# Antibody mutations against GroES

The target is the co-chaperonin GroES from an unclassified Nitrospirota.

Target sequence: MKIRPLNDWVLIKPEPSENRSSGGILIPDSAKEKPTRGIVVAAGRGCYEEERDKKGNLTGEKKFIKIEVKPDDKILFRRFGVDEVKVKGEEFVMVRERDILGTL

Starting Fv, with heavy (HC) and light (LC) chains each numbered sequentially: VH: QVQLVESGGGSVQPGRSLRLSCEASGFTFSDYSMHWVRQPPGKGLEWVSSIIALINHAAYADSVKGRFTISRDNARNSLYLQMNSLRLEDTAFYYCAKGDDPKRPLTGGFGYWGQGTLVTVSS VL: QSVLTQPPSASGTPGQRVTISCSGSSSNIGSYSVYWYQQLPGTAPKLLIYRNSNRPSGVPDRFSGSRSGTSASLAISGLRSEDEADYYCAAADDDSIGARVFGTGTKVTVL

A model of the two together, with the target as the first chain:
């Protein structure tokens, strides 16, 4: 089953480098705002942002901001508070582009 | 020098199983996605399955979903294809292929190919 | 599963230019790079063109590829008898994560 992210959502397959305790409890370092690595498997097209004039006032006009990541991109992302998605036992993560810290 | 050597082909009746192996050498096996591609005798190429480097993901052609399972053993530089519930239309040469680019695990091409192993399914 | 459409055959005399089309859709060629494979008679395929237009080491510059919209093309200039082979295009496909699709194949004959 294919998931098509909307707006600036990005579907990521994390690298299997995260550790869990023997009891299944997350290790505290993984629960903090520690970055994690993965591969982009699908990305939305982008989202609209309201434009500002030269004085910084909102104009009411909207500009489409295209998403910059694409499938195959190896990325570093912030995992705190991310949405986990499971499909037939396969784990994915859904994040906003703003939670992607960089490409590798 | 990159080498890929397939084995495990043979003749079987419909409904039976076979396991194909591919032994790889000459590159860092774990860095690359690996693939199975088949070709019925005298016909064109058909992608069968891929196992993606660095992440826990495998993809399958619709014609083999639920019947075939791709796997890899990075410690042994080996790629496998478990083929269950074989059908007449699975008759083909099966090629092992190495991804062409470790930076394109999901969308890259097939950089090197083995010579293939023949699977014949007949009653 | 999708398939990319190629003409079943193409031919030319030595020295001529032969082109092979590859037609897909927005779910494959329209979104992803195109790869070309050469399969000489009785042998395994080999990579001929990667990422639309690039040649691996050892592939002569008389082979060239291009991609536009949802279609791709392979050109063989200065056709030689050793170019007689089957040629396949391929790309990733949106059918599933990591999916690939091949073209139907084109047999090139040197007259």
């Amino acid at each position: 089953m294919k998931i098509r992210p909307l707006n600036d959502w990005v579907l990521i397959k994390p690298e299997p480098s995260e550790n869990r305790s023997s009891g299944g409890i997350l290790i505290p370092d993984s629960a903090k705002e520690k970055p994690t690595r993965g591969i982009v498997v699908a990305a939305g097209r982008g989202c609209y942002e309201e434009e500002r004039d030269k004085k910084g006032n909102l104009t009411g006009e909207k500009k489409f901001i295209k998403i910059e990541v694409k499938p195959d991109d190896k990325i570093l992302f912030r995992r705190f508070g991310v949405d986990e998605v499971k499909v037939k036992g396969e784990e994915f993560v859904m994040v906003r582009e703003r939670d992607i810290l960089g490409t590798l | 020098q990159v080498q890929l050597v397939e084995s495990g082909g043979g003749s079987v009746q419909p409904g039976r199983s076979l396991r194909l192996s591919c032994e790889a050498s000459g590159f860092t096996f774990s860095d690359y996605s690996m693939h199975w591609v088949r070709q019925p005798p005298g016909k064109g190429l058909e992608w069968v399955s891929s196992i993606i480097a660095l992440i826990n993901h495998a993809a399958y052609a619709d014609s083999v979903k639920g019947r075939f399972t791709i796997s890899r053993d990075n410690a042994r530089n080996s790629l496998y294809l478990q083929m269950n519930s074989l059908r007449l239309e699975d008759t083909a040469f099966y090629y092992c292929a190495k991804g062409d680019d470790p930076k394109r695990p999901l969308t890259g091409g097939f950089g090197y190919w083995g010579q293939g192993t023949l699977v014949t399914v007949s009653s | 599963q999708s398939v990319l459409t190629q003409p079943p055959s193409a031919s030319g005399t030595p020295g001529q230019r032969v082109t092979i089309s590859c037609s897909g859709s927005s779910s494959n060629i329209g979104s992803y790079s195109v790869y070309w494979y050469q399969q000489l008679p009785g042998t395994a395929p080999k990579l001929l063109i990667y990422r639309n237009s690039n040649r691996p080491s050892g592939v002569p510059d008389r082979f060239s590829g291009s991609r536009s919209g949802t279609s791709a093309s392979l050109a063989i200039s200065g056709l030689r008898s050793e170019d007689e082979a089957d040629y396949y295009c391929a790309a990733a496909d949106d059918d599933s994560i990591g999916a690939r699709v091949f073209g139907t194949g084109t047999k090139v004959t040197v007259l």

Every structure and outcome here is computed, and judgments of binding rest on predicted interface quality without experimental support.

## HC L106D

HC L106D is predicted to be very harmful. In the template, initially the starting design, the leucine rests on target I39 and V41 while its backbone hydrogen-bonds to D72. The candidate has no reliable pose, probably because aspartate brings a negative charge onto a hydrophobic patch beside an acidic residue.

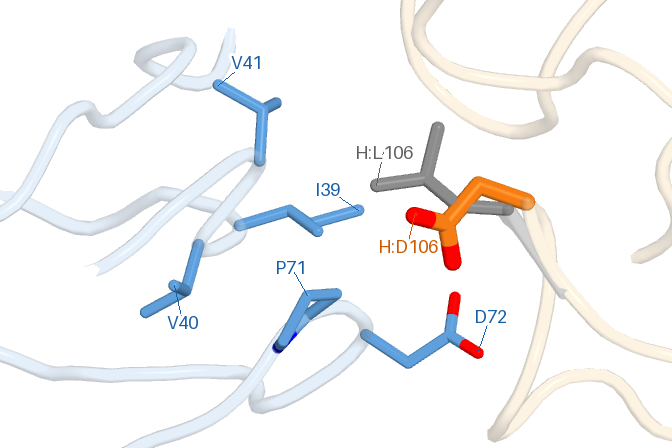
HC L106D laid onto the template's pose, with the old side chain gray, the new one orange, and target I39, V40, V41, P71 and D72 blue. In every panel, a dashed line is a polar contact in that particular model; the description keeps to bonds found in a majority of the models.

## LC D94G

LC D94G comes out behind in the prediction. This CDR-L3 aspartate lies against target K2, forming a salt bridge and a backbone hydrogen bond. Glycine removes the charge and may loosen the loop, and the modelled placement becomes uncertain.

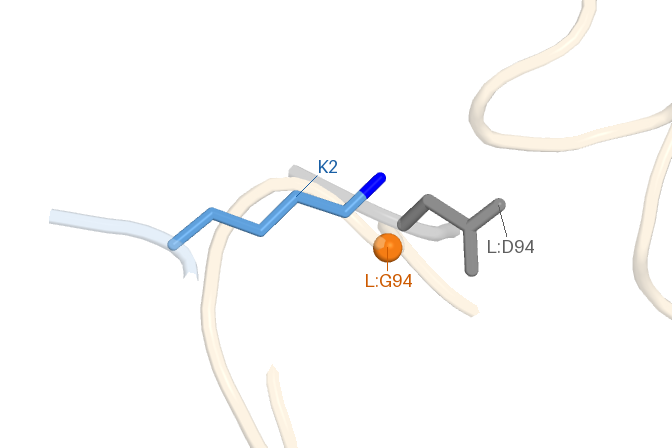
LC D94G beside target K2.

## HC L54P + HC L106I

Together, HC L54P + HC L106I are predicted to be harmful. The template's leucines contact target K74 and the I39/V41 patch, respectively, whereas the candidate cannot be placed with confidence. Proline could distort CDR-H2, or isoleucine's branching could fit poorly, but their effects cannot be separated.

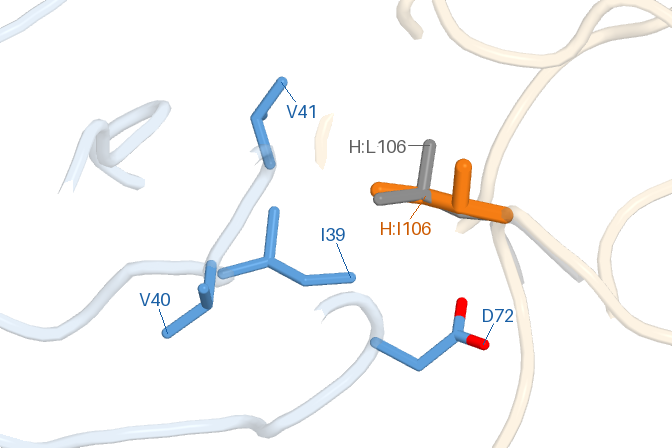
HC L106I with target I39, V40, V41 and D72.

## HC I55E

With HC I55E, the candidate falls far behind in the prediction. The CDR-H2 isoleucine nestles against target K13, E15 and I39, and no dependable pose survives its replacement. Glutamate might suit K13, but losing hydrophobic contact and approaching E15 probably cost more.

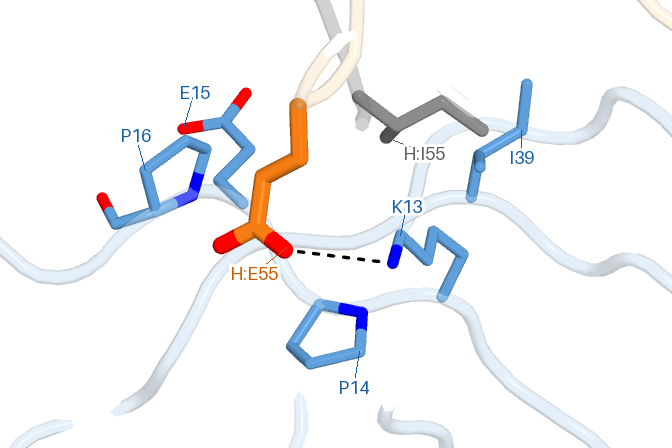
HC I55E among target K13, P14, E15, P16 and I39.

## HC I55T

HC I55T is predicted to be harmful, though less so than glutamate. Threonine keeps isoleucine's branching but is smaller and more polar, and the pose is again uncertain. Both results suggest that target I39 and the carbon stems of K13 and E15 prefer a nonpolar partner.

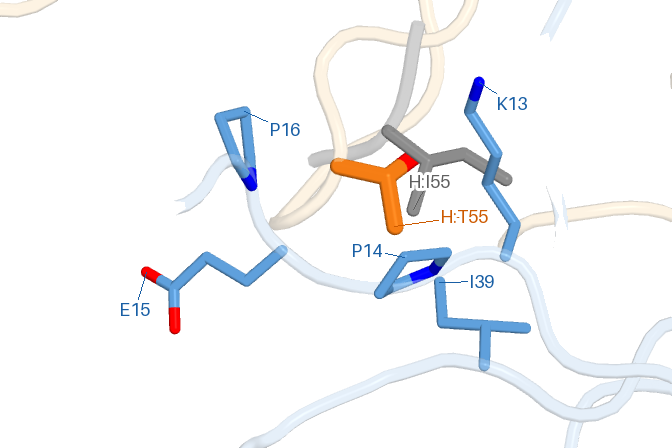
HC I55T among target K13, P14, E15, P16 and I39.

## HC R104G

The prediction puts HC R104G far behind the template. This CDR-H3 arginine leans on target D72 without a salt bridge. Glycine gives up that contact surface and adds flexibility, either of which could explain why the candidate finds no settled position.

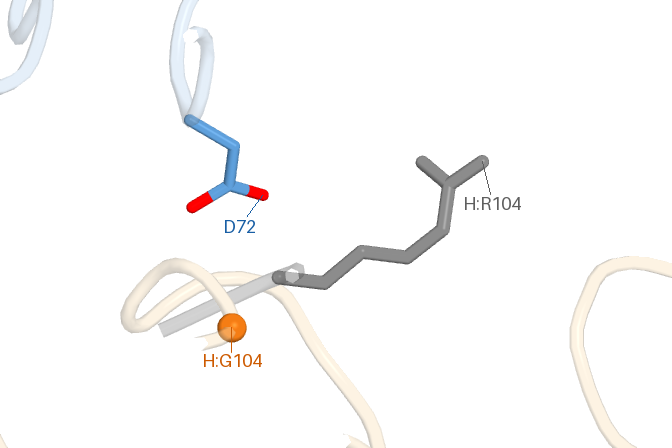
HC R104G laid onto the template's pose near target D72.

## HC R104Y

HC R104Y is predicted to be helpful and becomes the template. Tyrosine lies against target D72 just as arginine does, so the contacts alone do not explain the gain. Taken with the glycine result, it suggests that a substantial side chain matters here more than positive charge.

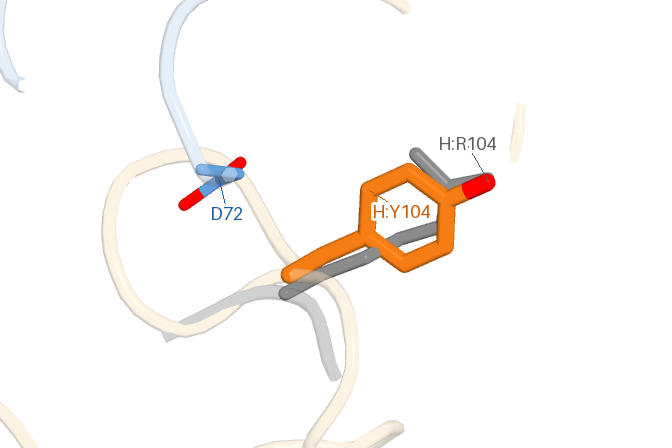
HC R104Y beside target D72.

## HC P102E

HC P102E is predicted to be harmless, with no clear benefit, and is not kept. Proline only grazes target K74 in this template, while glutamate hydrogen-bonds to it through the backbone. HC L54 gains contact with target R37 and I39, and LC D94 a backbone bond to M1, but HC H57 loses its hydrogen bond to E90. These changes may cancel.

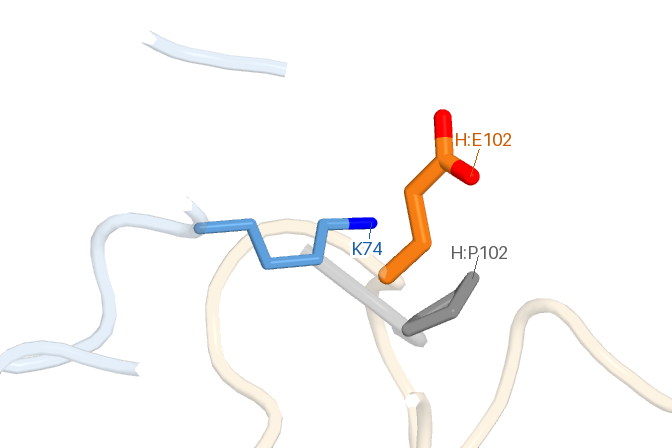
HC P102E beside target K74.

## HC G108S + LC S96N

The pair HC G108S + LC S96N comes out far behind in the prediction. The original residues only brush target D72 and M1, respectively, so lost contacts hardly account for the candidate's unreliable pose. Either mutation might disturb its loop's shape.

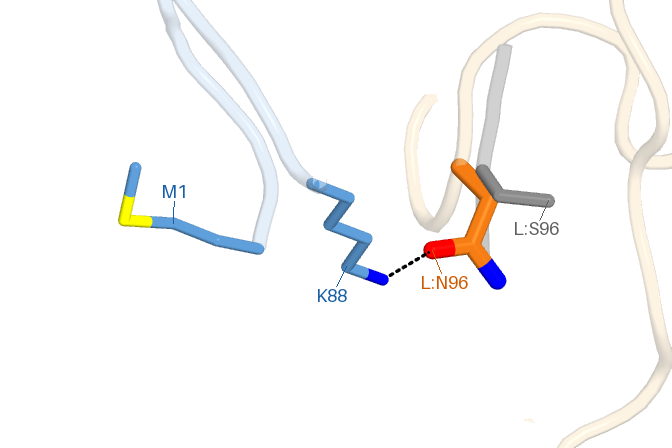
LC S96N near target M1 and K88.

## HC P105Y

HC P105Y is predicted to be strongly harmful. Proline sits against target I39 and D72 while restraining the CDR-H3 backbone. With tyrosine the model cannot place the antibody reliably, perhaps because the ring is too large or that restraint is lost.

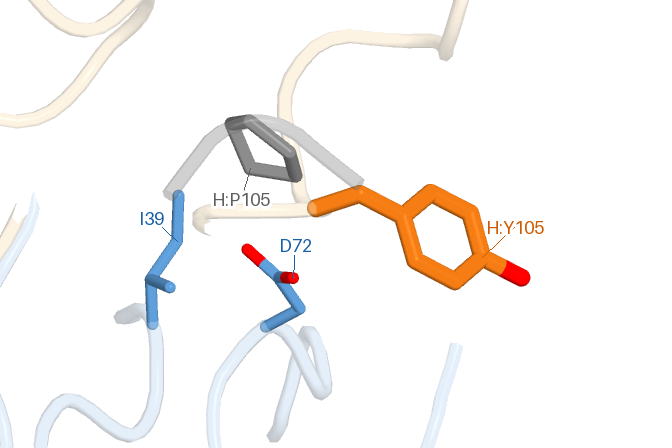
HC P105Y laid onto the template's pose at target I39 and D72.

## HC L106W

HC L106W lands far behind in the prediction. Leucine's fit over target I39 and V41, with its backbone bond to D72, gives way to an uncertain pose. Hydrophobic character is apparently not enough, and tryptophan may exceed the available space.

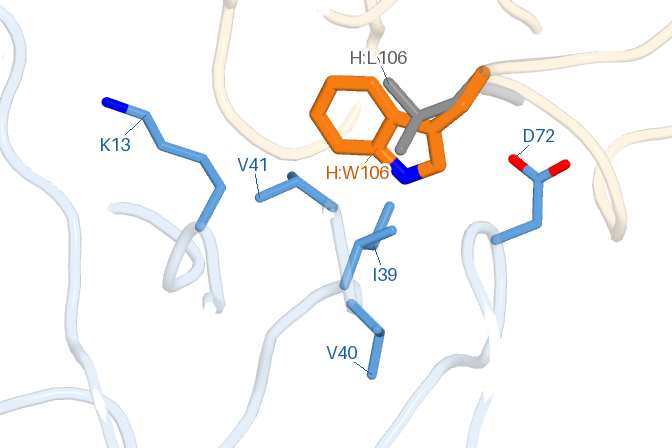
HC L106W laid onto the template's pose among target K13, I39, V40, V41 and D72.

## HC L106F + LC I97F

HC L106F + LC I97F is predicted to be very helpful, and both mutations enter the template. HC F106 retains target V41 and the backbone bond to D72 but gives up I39. LC F97 keeps isoleucine's contacts with target V41 and F92, extends to K13 and I39, and adds a backbone hydrogen bond to E90.

The pose shifts: HC L54 now meets target R37 and L104 and bonds to R37 through its backbone, while HC H57 leaves E90. The rings plausibly cover the hydrophobic strand surface better together, though neither can be credited alone.

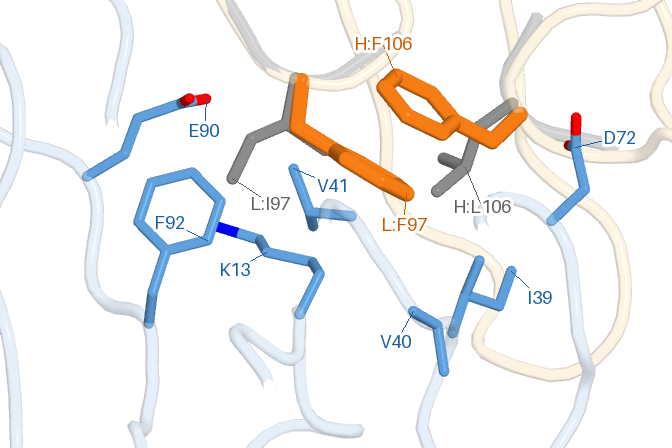
LC I97F and HC L106F, with the old binder laid onto the new pose, among target K13, I39, V40, V41, D72, E90 and F92.

## HC T107A

HC T107A comes out behind in the prediction. Threonine presses against target D72 and hydrogen-bonds to it through both side chain and backbone. Alanine keeps only the backbone bond, so the missing hydroxyl is a likely cause. New contacts from LC D94 to target M1 and K88 do not make up the difference.

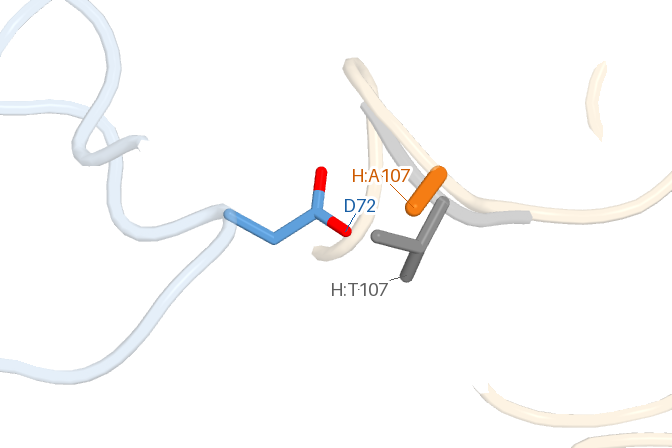
HC T107A beside target D72.

## LC D94P + LC F97M

Combining LC D94P + LC F97M is predicted to be very harmful. LC D94 now only skims target M1, K2 and K88, whereas LC F97 spans K13, I39, V41 and F92. The candidate lacks a trustworthy pose. Losing the ring could explain this, but so could proline reshaping CDR-L3.

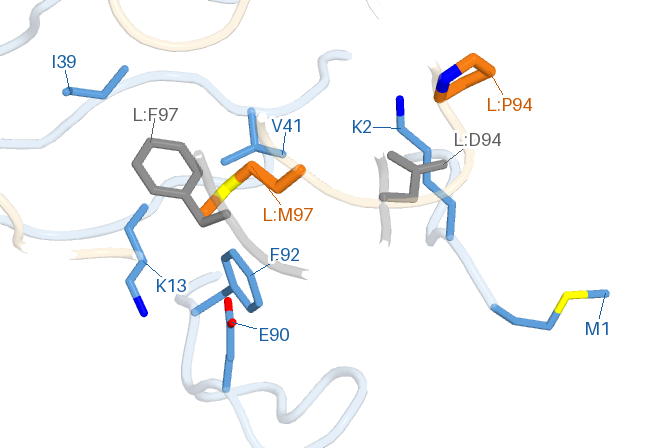
LC F97M and LC D94P with target M1, K2, K13, I39, V41, E90 and F92.

## HC L54F

HC L54F comes out ahead in the prediction and joins the template. Phenylalanine preserves leucine's backbone bond to target R37 and its contacts with R37, K74 and L104, while also reaching G38 and I75. HC I55 gains contact with target R37 too. The larger ring appears to fill space that leucine leaves open.

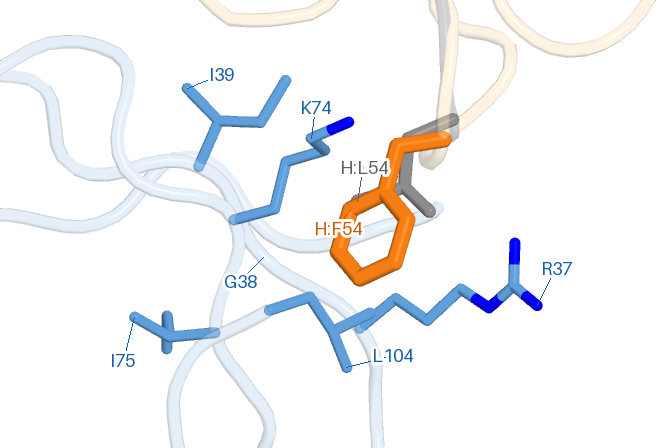
HC L54F among target R37, G38, I39, K74, I75 and L104.

## LC S27E

LC S27E is predicted to be harmless but no better, leaving the template unchanged. The CDR-L1 serine has no consistent target contact. Glutamate forms a salt bridge with target K88, and LC D94 adds a backbone bond to that lysine. Such peripheral pairings may contribute little because water competes for them.

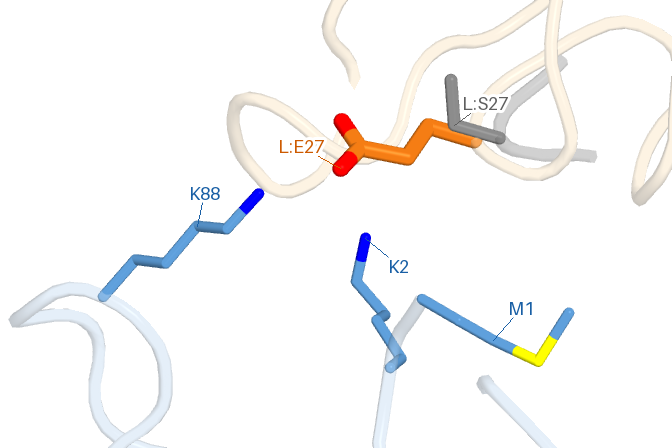
LC S27E near target M1, K2 and K88.

## LC F97E

LC F97E falls far behind in the prediction. Glutamate retains target V41, F92 and the backbone bond to E90 but loses K13 and I39. HC F106 also loses its packing against target V41 and D72, and although it picks up K13 and HC F54 picks up I39, these do not compensate. A charge on this hydrophobic surface probably disrupts the packing both chains share.

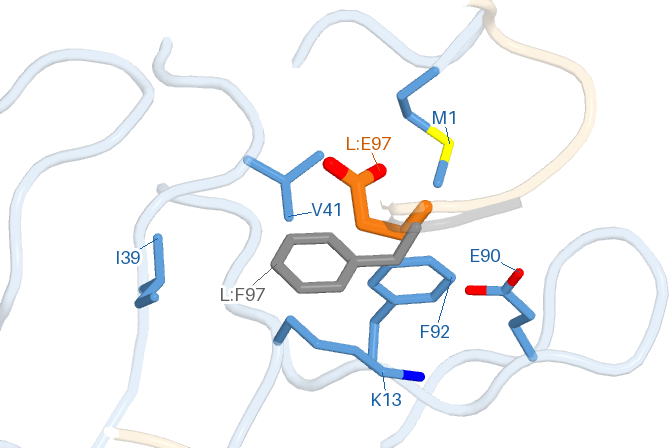
LC F97E among target M1, K13, I39, V41, E90 and F92.

## LC S27Y

LC S27Y comes out level in the prediction and is not adopted. Tyrosine rests against target K2, where serine has no lasting contact. As with glutamate, an added contact at this edge seems to matter little.

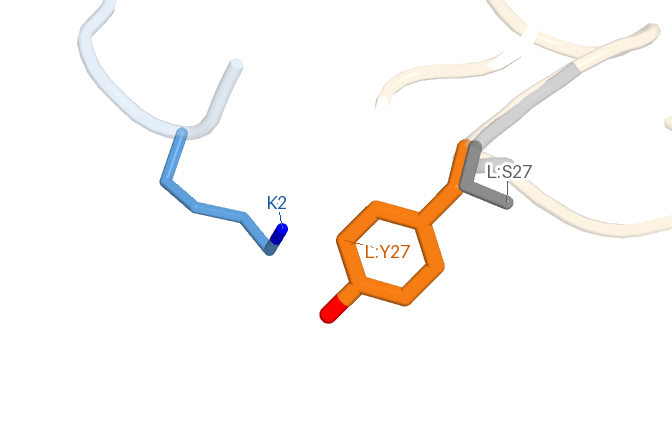
LC S27Y beside target K2.

## The final design

The best design carries HC L54F + HC R104Y + HC L106F + LC I97F. It comes out far ahead of the start in the prediction, with a confidently modelled interface.

Final sequence: VH: QVQLVESGGGSVQPGRSLRLSCEASGFTFSDYSMHWVRQPPGKGLEWVSSIIAFINHAAYADSVKGRFTISRDNARNSLYLQMNSLRLEDTAFYYCAKGDDPKYPFTGGFGYWGQGTLVTVSS VL: QSVLTQPPSASGTPGQRVTISCSGSSSNIGSYSVYWYQQLPGTAPKLLIYRNSNRPSGVPDRFSGSRSGTSASLAISGLRSEDEADYYCAAADDDSFGARVFGTGTKVTVL

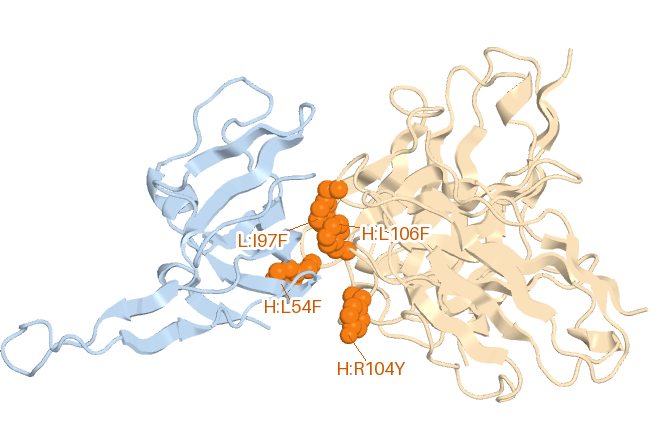
The whole final complex, with the target pale blue, the binder pale orange and side chains that differ from the start as orange spheres.

## What the target wants

The predictions favor hydrophobic coverage of target I39, V41 and F92. Phenylalanines at HC 106 and LC 97 provide it as a pair, and both touch I39 in the final model. Next to them, HC I55 suits the surface around target K13, E15 and I39, and HC F54 fills the site lined by R37, G38, K74, I75 and L104.

Around target D72, the favored arrangement is a large side chain at HC 104, preferably tyrosine, a proline at HC 105 and a hydrogen-bonding threonine at HC 107. Backbone bonds to target R37, D72, K74 and E90 complete the interface, so loop shape probably matters alongside side-chain chemistry.

The predictions argue against acidic residues at HC 55, HC 106 and LC 97, threonine at HC 55, tryptophan at HC 106, tyrosine at HC 105, and glycine at HC 104 or LC 94. HC 102 and LC 27 tolerate the mutations tried, but their added contacts with target lysines bring no predicted gain.